Engineer: The target is the transcriptional regulatory protein YycF from Rhodobacterales, possibly one domain of it.

Target sequence: MDRSYILLVEDEDNIALALEILLKRAGYEVHRIKTGAQALPNIRARRPALVLLDVTLPEASGYDICQQLHMDEDFSGIPVLLMTARATPVERRKALALGADAVLTKPFEIEDLLAEVTRLAPLHAPQATLQDQEAVRGN

Starting nanobody, numbered sequentially along the chain: DVQLQASGGGSVQAGGSLRLSCVASQNITDFIVMGWYRQVPGSQRERVALIFRDLLLYAGSVEGRFTISRDNAKNSIYLQMNNLKPEDSAVYYCRATSRGSYWGQGTQVTVSS

In silico complex, binder last:
């Protein structure tokens, strides 16, 4: 399992560049593609630990790609983090119903991005068993 | 409708300095990314500097000489350009990205040797 490999699906070059640098600084290897049509072939060629997926893409919806990943057993277990400009409760429920594991609303804070990414694609073995034995651990 | 107004260009001798300004028509904290690009005739626009929250990025050719900054109260970003070289001569554009990308009109920078 390649815990460090992230597939980034983002058509805006300046957003993609910023995300690549932030994620590489956090220890991840990032491969960026510009279109949703490239998503499934790239995942078949090299299975990512996380797909970071913009909802608004040229010629495709990130929701449709997320649903395709969720419904196809070949891609079972790949976490999907959706990025969207709208964060209404309806939009969040829609994203989760389509198989997204989390949703980030643009513009998002760097710490929120890194928190979700490290939660969904931890780079080393989780220590949750020891932490889960303690009573209340802040939210 | 987002409008970006770039200013501060001009003519300067090599080694000199200029400061570009870009004023946005809306609160700049609503943008995901803002930055500066430049273009010489016959070439594509190239990225010069980019700001994403507290992350600042520079093209290698300008690193150490140019500084991007932001003033949220004035809805502005700036590009301080020091130790200018003739190859820095270009039309400079500011760009802001939220749901879409928006470009300012250019401001000409001319550096003579």
């Amino acid at each position: 399992m390649d815990r460090s490999y992230i597939l980034l699906v983002e058509d805006e070059d300046n957003i993609a560049l910023a995300l690549e640098i932030l994620l590489k600084r956090a220890g991840y290897e990032v491969h960026r593609i510009k279109t949703g049509a490239q998503a499934l072939p790239n995942i078949r060629a090299r299975r990512p630990a996380l797909v970071l997926l913009d909802v608004t893409l040229p010629e495709a919806s990130g929701y449709d790609i997320c649903q395709q990943l969720h419904m196809d057993e070949d891609f079972s277990g790949i976490p999907v983090l959706l990025m969207t400009a709208r964060a209404t409760p309806v939009e969040r429920r829609k994203a989760l119903a389509l198989g997204a594991d989390a949703v980030l609303t643009k513009p998002f804070e760097i710490e929120d991005l890194l928190a979700e990414v490290t939660r969904l694609a931890p780079l080393h073995a989780p220590q949750a068993t020891l932490q889960d034995q303690e009573a209340v651990r802040g939210n | 409708d987002v409008q970006l107004q770039a200013s501060g260009g001009g003519s300067v001798q090599a080694g000199g300095s200029l400061r570009l300004s870009c004023v946005a028509s809306q609160n700049i904290t609503d943008f995901i990314v803002m930055g500066w690009y430049r273009q010489v005739p016959g070439s594509q626009r190239e990225r010069v500097a980019l700001i994403f929250r507290d992350l600042l990025l520079y093209a290698g050719s300008v690193e150490g000489r140019f500084t991007i900054s932001r003033d949220n109260a004035k809805n502005s970003i700036y590009l301080q350009m020091n130790n200018l070289k003739p190859e820095d001569s270009a039309v400079y554009y500011c760009r802001a990205t939220s749901r879409g990308s928006y470009w300012g009109q250019g401001t000409q920078v001319t550096v003579s040797s």

Analyst: All structures and effects on binding here are a model's predictions, not measurements.

Engineer: Does mutating the binder's Arg53 to Ser and Leu55 to Ile, both in CDR2, weaken or strengthen its grip?

Analyst: It weakens the predicted grip. Arg53 packs against the target's Pro107 and Ile110 and forms a salt bridge with Glu109, while the short, neutral serine only grazes Ile110. Ile55 keeps the target's Leu22 but trades Ala18 for Arg25, and the pose shifts. Either mutation could be responsible.

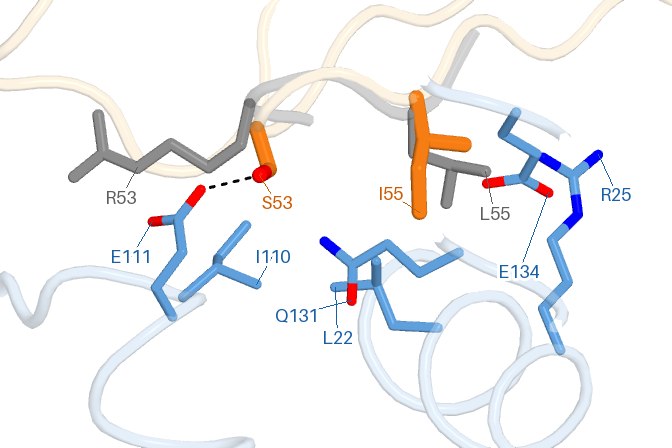
Arg53 to Ser and Leu55 to Ile near the target's Leu22, Arg25 and Ile110, with the old binder laid onto the new pose: old side chains gray, new orange, target residues blue. Dashes in these pictures mark polar contacts in a single prediction; some don't hold up in repeat predictions, and the text doesn't count them.

Engineer: Do Thr29 to Tyr, Asp30 to Val and Arg95 to Gln improve, impair or maintain binding?

Analyst: They likely improve it, making this the working design. CDR1 positions 29 and 30 just brush the target's Pro107, before and after. In CDR3, position 95 exchanges a salt bridge with the target's Glu12 for a hydrogen bond to Asn14. That asparagine also gains a bond from the binder's Tyr37 and loses one from Thr97. No single mutation can be credited.

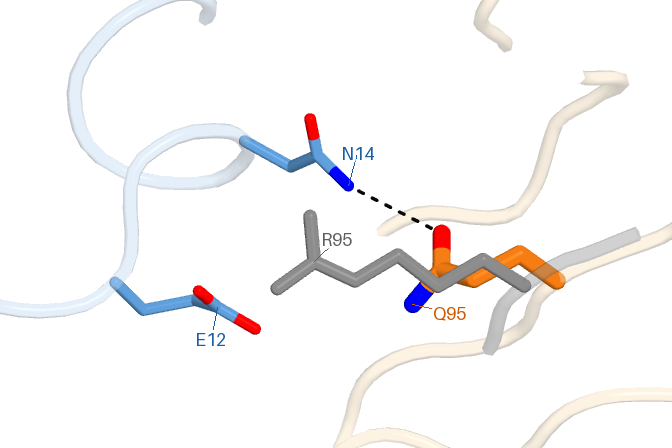
Arg95 to Gln beside the target's Glu12 and Asn14.

Engineer: What's the binding outcome of Leu55 to Val?

Analyst: A predicted reduction. Leucine covers Ala18, Ile21 and Leu22 on a target helix, whereas valine reaches only Ile21. New salt bridges, from the binder's Arg53 to Glu111 and Asp54 to Arg25, apparently don't make up for lost hydrophobic packing.

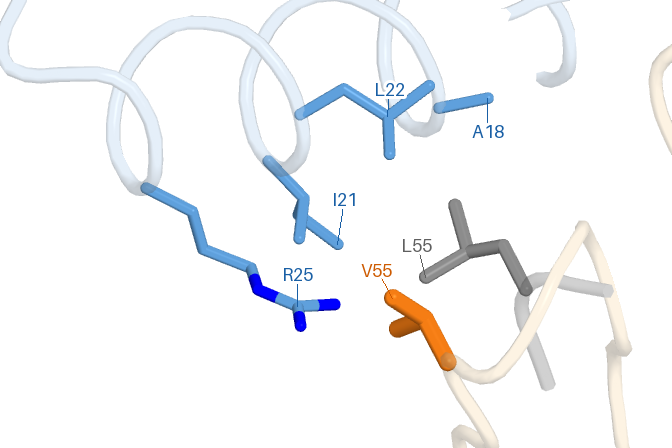
Leu55 to Val by the target's Ala18, Ile21, Leu22 and Arg25.

Engineer: Would Phe31 to Gly, Leu50 to Gln and Arg53 to Tyr make the binder better?

Analyst: Probably not; it looks far worse, with no reliable placement on the target. In the working design, Phe31 has no stable contact, Leu50 rests on the target's Asn14, and Arg53 pairs with Glu109. Tyrosine cannot supply that charge, and glycine may loosen CDR1, but the causes can't be separated.

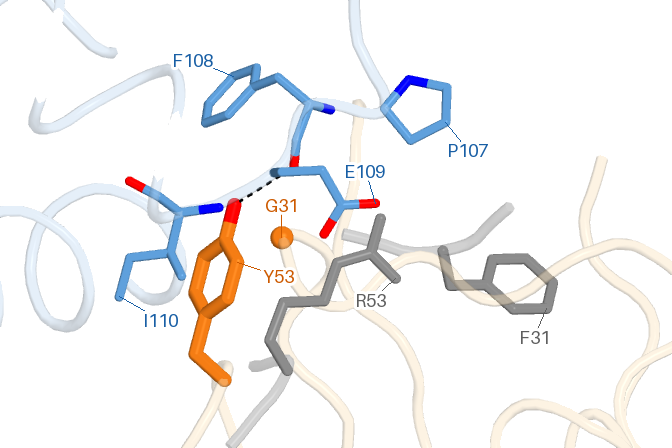
Arg53 to Tyr and Phe31 to Gly, with the target's Pro107 to Ile110.

Engineer: Is the variant with Phe31 to Arg, Leu50 to His and Arg99 to Leu a gain or a loss?

Analyst: Seemingly a large loss, leaving the pose uncertain. It alters Leu50 against the target's Asn14 and CDR3's Arg99 against Ala85. Making hydrophobic positions 31 and 50 polar may contribute, though there are no dependable new contacts to check.

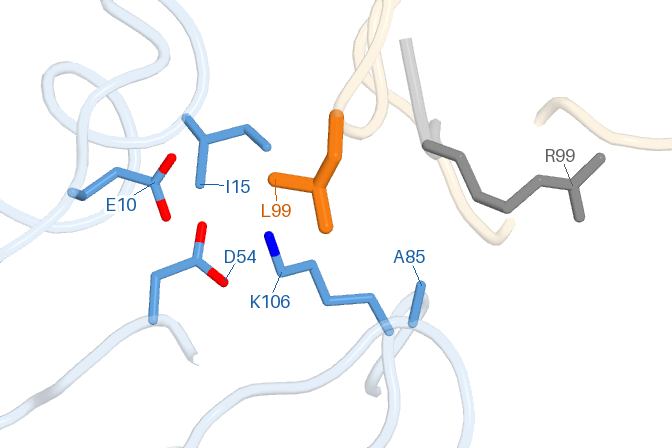
Arg99 to Leu near the target's Ala85 and Lys106, with the variant laid onto the earlier pose.

Engineer: Do Val30 to Asp, Gln95 to Arg and Thr97 to Tyr loosen or tighten the grip?

Analyst: They loosen it greatly in the prediction, and no convincing pose emerges. Asp30 and Arg95 were compatible with a pose in the starting design, so suspicion falls on Tyr97. Threonine there fits against the target's Glu12 and Ile15, where a ring may be too bulky.

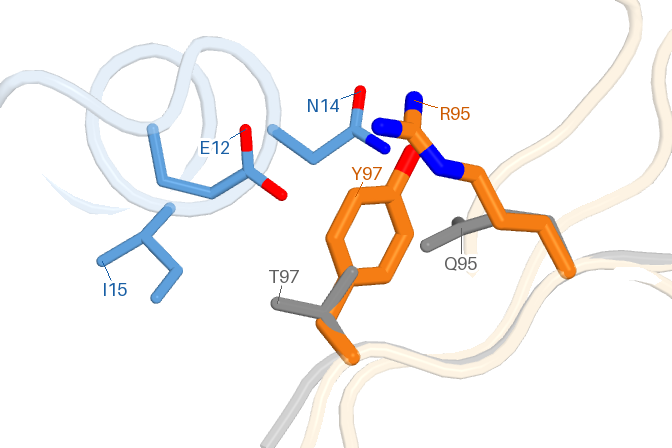
Thr97 to Tyr and Gln95 to Arg near the target's Glu12, Asn14 and Ile15, with the variant laid onto the earlier pose.

Engineer: Estimate the effect of Phe31 to Trp, Arg53 to Lys and Thr97 to Ser.

Analyst: They likely impair binding severely, and the placement becomes unreliable. Lysine keeps the charge that pairs with the target's Glu109 but has a different reach, serine lacks a methyl that may help pack against Ile15, and tryptophan adds bulk. Which matters most is unclear.

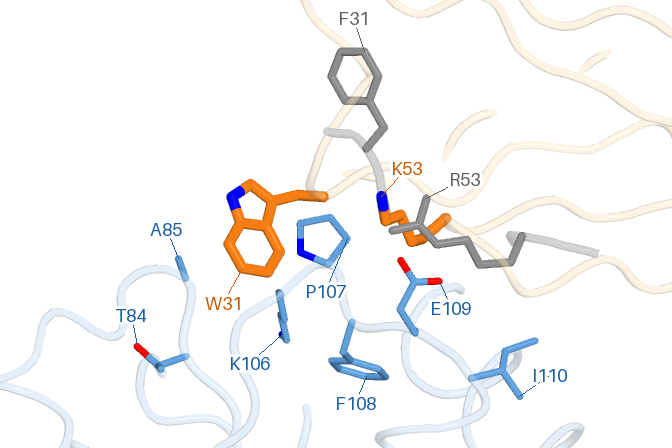
Arg53 to Lys and Phe31 to Trp, with the target's Ala85 and Lys106 to Ile110.

Engineer: What comes of Phe31 to Val, Phe52 to Tyr and Leu55 to Phe?

Analyst: A reduction in predicted binding. Val31 skims the target's Pro107, and Phe55 retains leucine's partners. In CDR2, Tyr52 gains Pro107 and a hydrogen bond to the target's Phe108 backbone, but gives up Leu22 and Ile110. Its hydroxyl may suit this hydrophobic patch poorly, though it isn't tested alone.

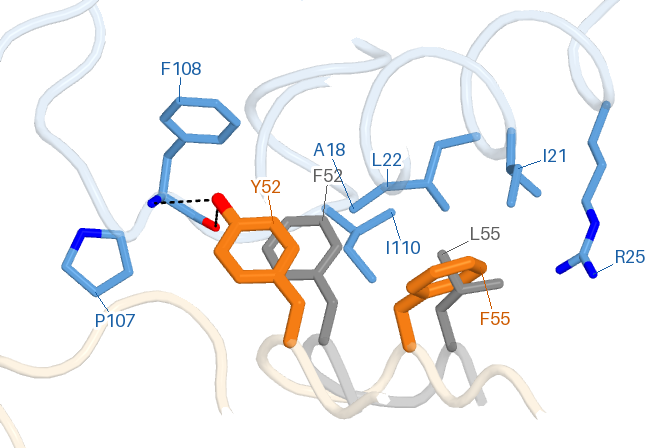
Leu55 to Phe and Phe52 to Tyr among the target's Ala18, Leu22, Phe108 and Ile110.

Engineer: Would Phe31 to Met and Ile32 to Met make a better binder?

Analyst: Probably, yes, and this becomes the working design. Position 31 still makes no lasting contact. Met32 keeps the target's Ile15 and Lys106 and packs against Phe108 instead of Pro107, plausibly because its flexible chain reaches farther. The binder's Thr97 also regains its hydrogen bond to Asn14.

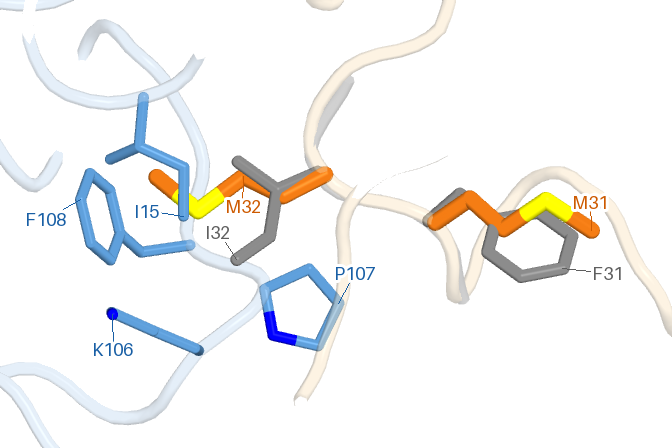
Ile32 to Met and Phe31 to Met, with the target's Ile15, Lys106, Pro107 and Phe108.

Engineer: Are Leu50 to Phe, Leu55 to Tyr and Arg99 to Leu a gain or a loss?

Analyst: Seemingly a loss. Phe50 keeps the target's Leu17 but drops Asn14. Tyr55 hydrogen bonds to Arg25 and trades Ala18 for Ile21, while Leu99 still meets Ala85. The binder's Leu57 also leaves Leu17, so the larger rings may fit the helix less well.

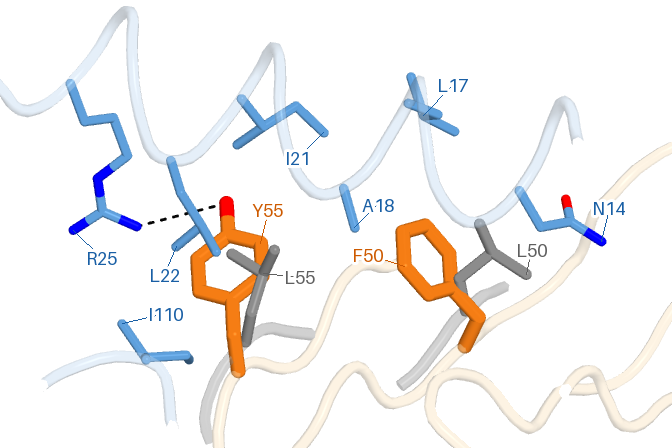
Leu55 to Tyr and Leu50 to Phe along the target's Asn14 to Arg25.

Engineer: Do Val33 to Ile and Arg99 to Tyr weaken or strengthen the grip?

Analyst: They weaken it sharply in the model, which finds no trustworthy pose. CDR1's Val33 sits against the target's Asn14 and Ile15, where an extra carbon might crowd. A ring replacing Arg99 beside Ala85 could equally be responsible.

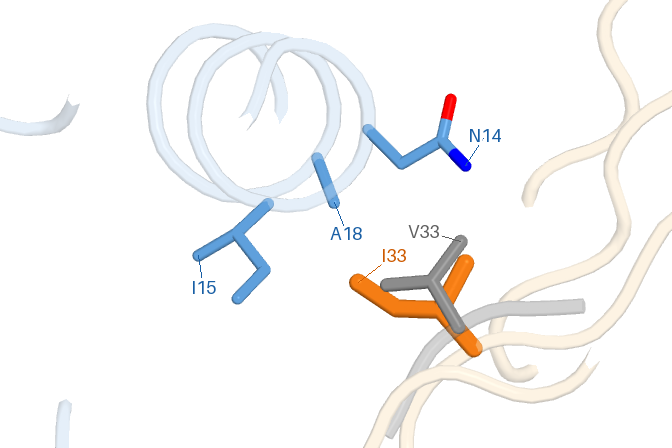
Val33 to Ile near the target's Asn14, Ile15 and Ala18.

Engineer: Do Met32 to Ile and Phe52 to Tyr improve, impair or maintain binding?

Analyst: They likely impair it. Ile32 swaps the target's Phe108 for Pro107. Tyr52 again bonds to the Phe108 backbone, but stops packing against Phe108 and Ile110. The binder also loses hydrogen bonds from Tyr29 to Glu109 and Thr97 to Asn14.

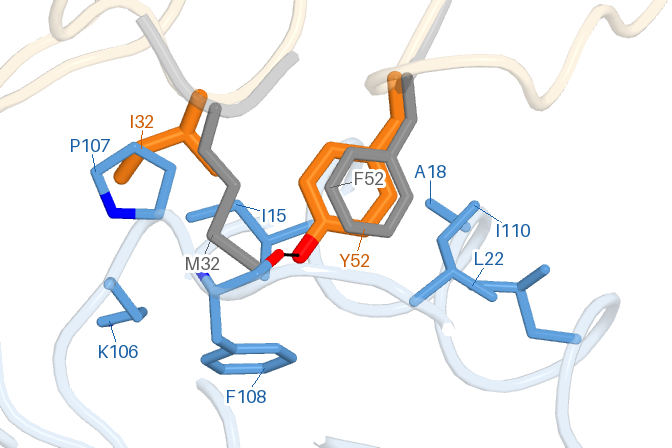
Phe52 to Tyr and Met32 to Ile around the target's Ile15, Pro107, Phe108 and Ile110.

Engineer: What's the outcome of Tyr29 to Glu, Leu50 to Ile and Phe52 to Asn?

Analyst: A large predicted reduction, with no settled pose. Small, polar asparagine replaces a ring spanning the target's Ala18, Leu22, Phe108 and Ile110. Glu29 could repel the target's Glu109, and Ile50 changes the shape facing Asn14 and Leu17. Any of these could contribute.

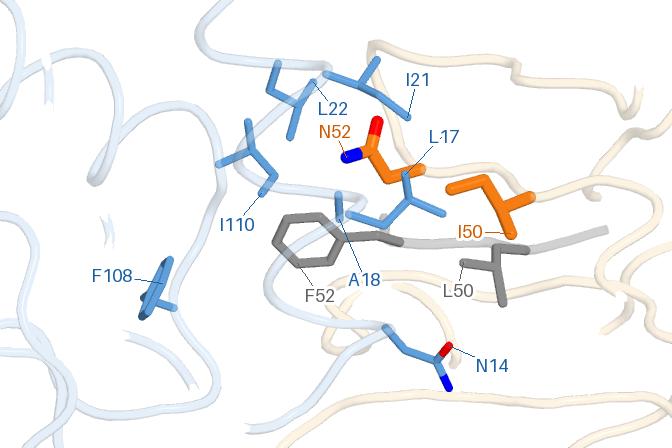
Phe52 to Asn and Leu50 to Ile, with the target's Asn14, Leu17, Leu22 and Phe108.

Engineer: Would Met32 to Ile alone make the binder better?

Analyst: Probably not; it looks worse. Isoleucine again touches the target's Pro107 rather than Phe108, and the binder's Thr97 loses its bond to Asn14. This isolates methionine's advantage at position 32, possibly its reach to Phe108.

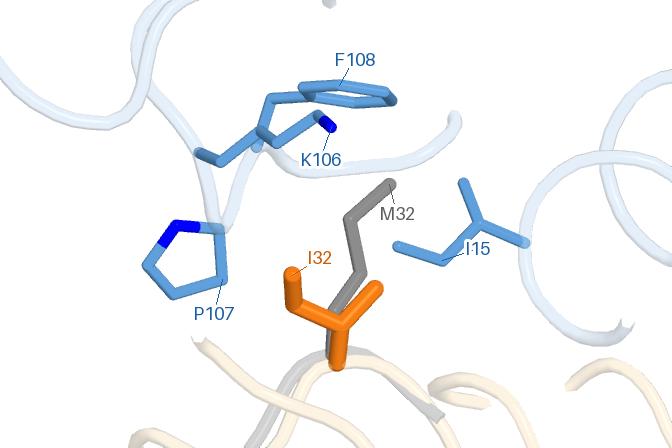
Met32 to Ile beside the target's Ile15, Lys106, Pro107 and Phe108.

Engineer: Is Gln95 to Phe a gain or a loss?

Analyst: Seemingly a gain, so it is carried forward. The hydrogen bond to the target's Asn14 gives way to a ring packed against it. The binder's Tyr37 now packs there too, and Ser101 bonds to Glu12, although Thr97 loses its Asn14 bond. Covering this asparagine may matter more than hydrogen bonding to it.

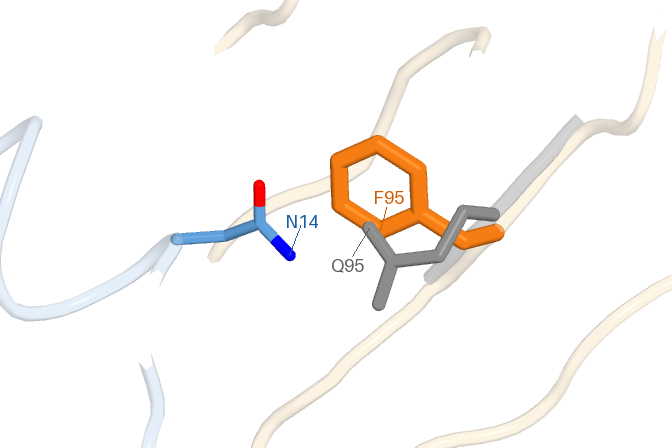
Gln95 to Phe beside the target's Asn14.

Engineer: Which design is best overall?

Analyst: The one carrying Tyr29, Val30, Met31, Met32 and Phe95. It is predicted to bind far better than the start, with a confidently modelled interface.

Final sequence: DVQLQASGGGSVQAGGSLRLSCVASQNIYVMMVMGWYRQVPGSQRERVALIFRDLLLYAGSVEGRFTISRDNAKNSIYLQMNNLKPEDSAVYYCFATSRGSYWGQGTQVTVSS

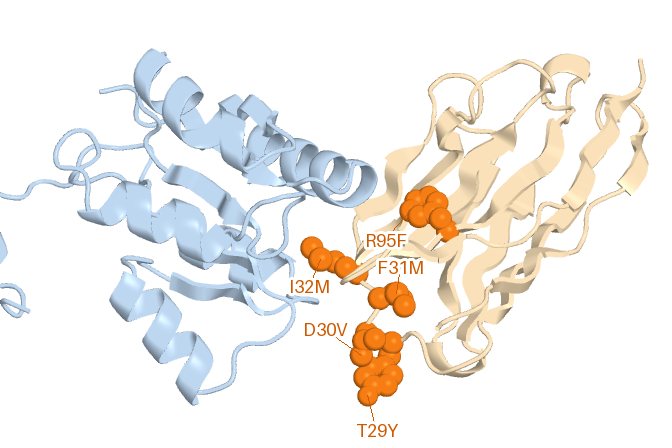
The final complex, with the target pale blue, the binder pale orange and side chains differing from the start as orange spheres.

Engineer: What does this target want from a binder?

Analyst: The predictions favor closely fitted hydrophobic side chains. On the binder, that means flexible Met32 reaching the target's Phe108, Phe52 spanning helix and loop, and Leu55 and Leu57 along the helix. Aromatic Phe95 and Tyr37 cover the target's Asn14, with compact Val33 and Thr97 against Ile15. The binder's Arg53 supplies a salt bridge to Glu109, and Ser101 a hydrogen bond to Glu12.

They disfavor isoleucine at binder position 32 and valine at 55, each tested alone. Other replacements at 55, and all those at 33, 50, 52, 53, 97 and 99, lose only in combinations, so those warnings are less certain. Above all, the predictions argue against trading hydrophobic packing for new hydrogen bonds or salt bridges.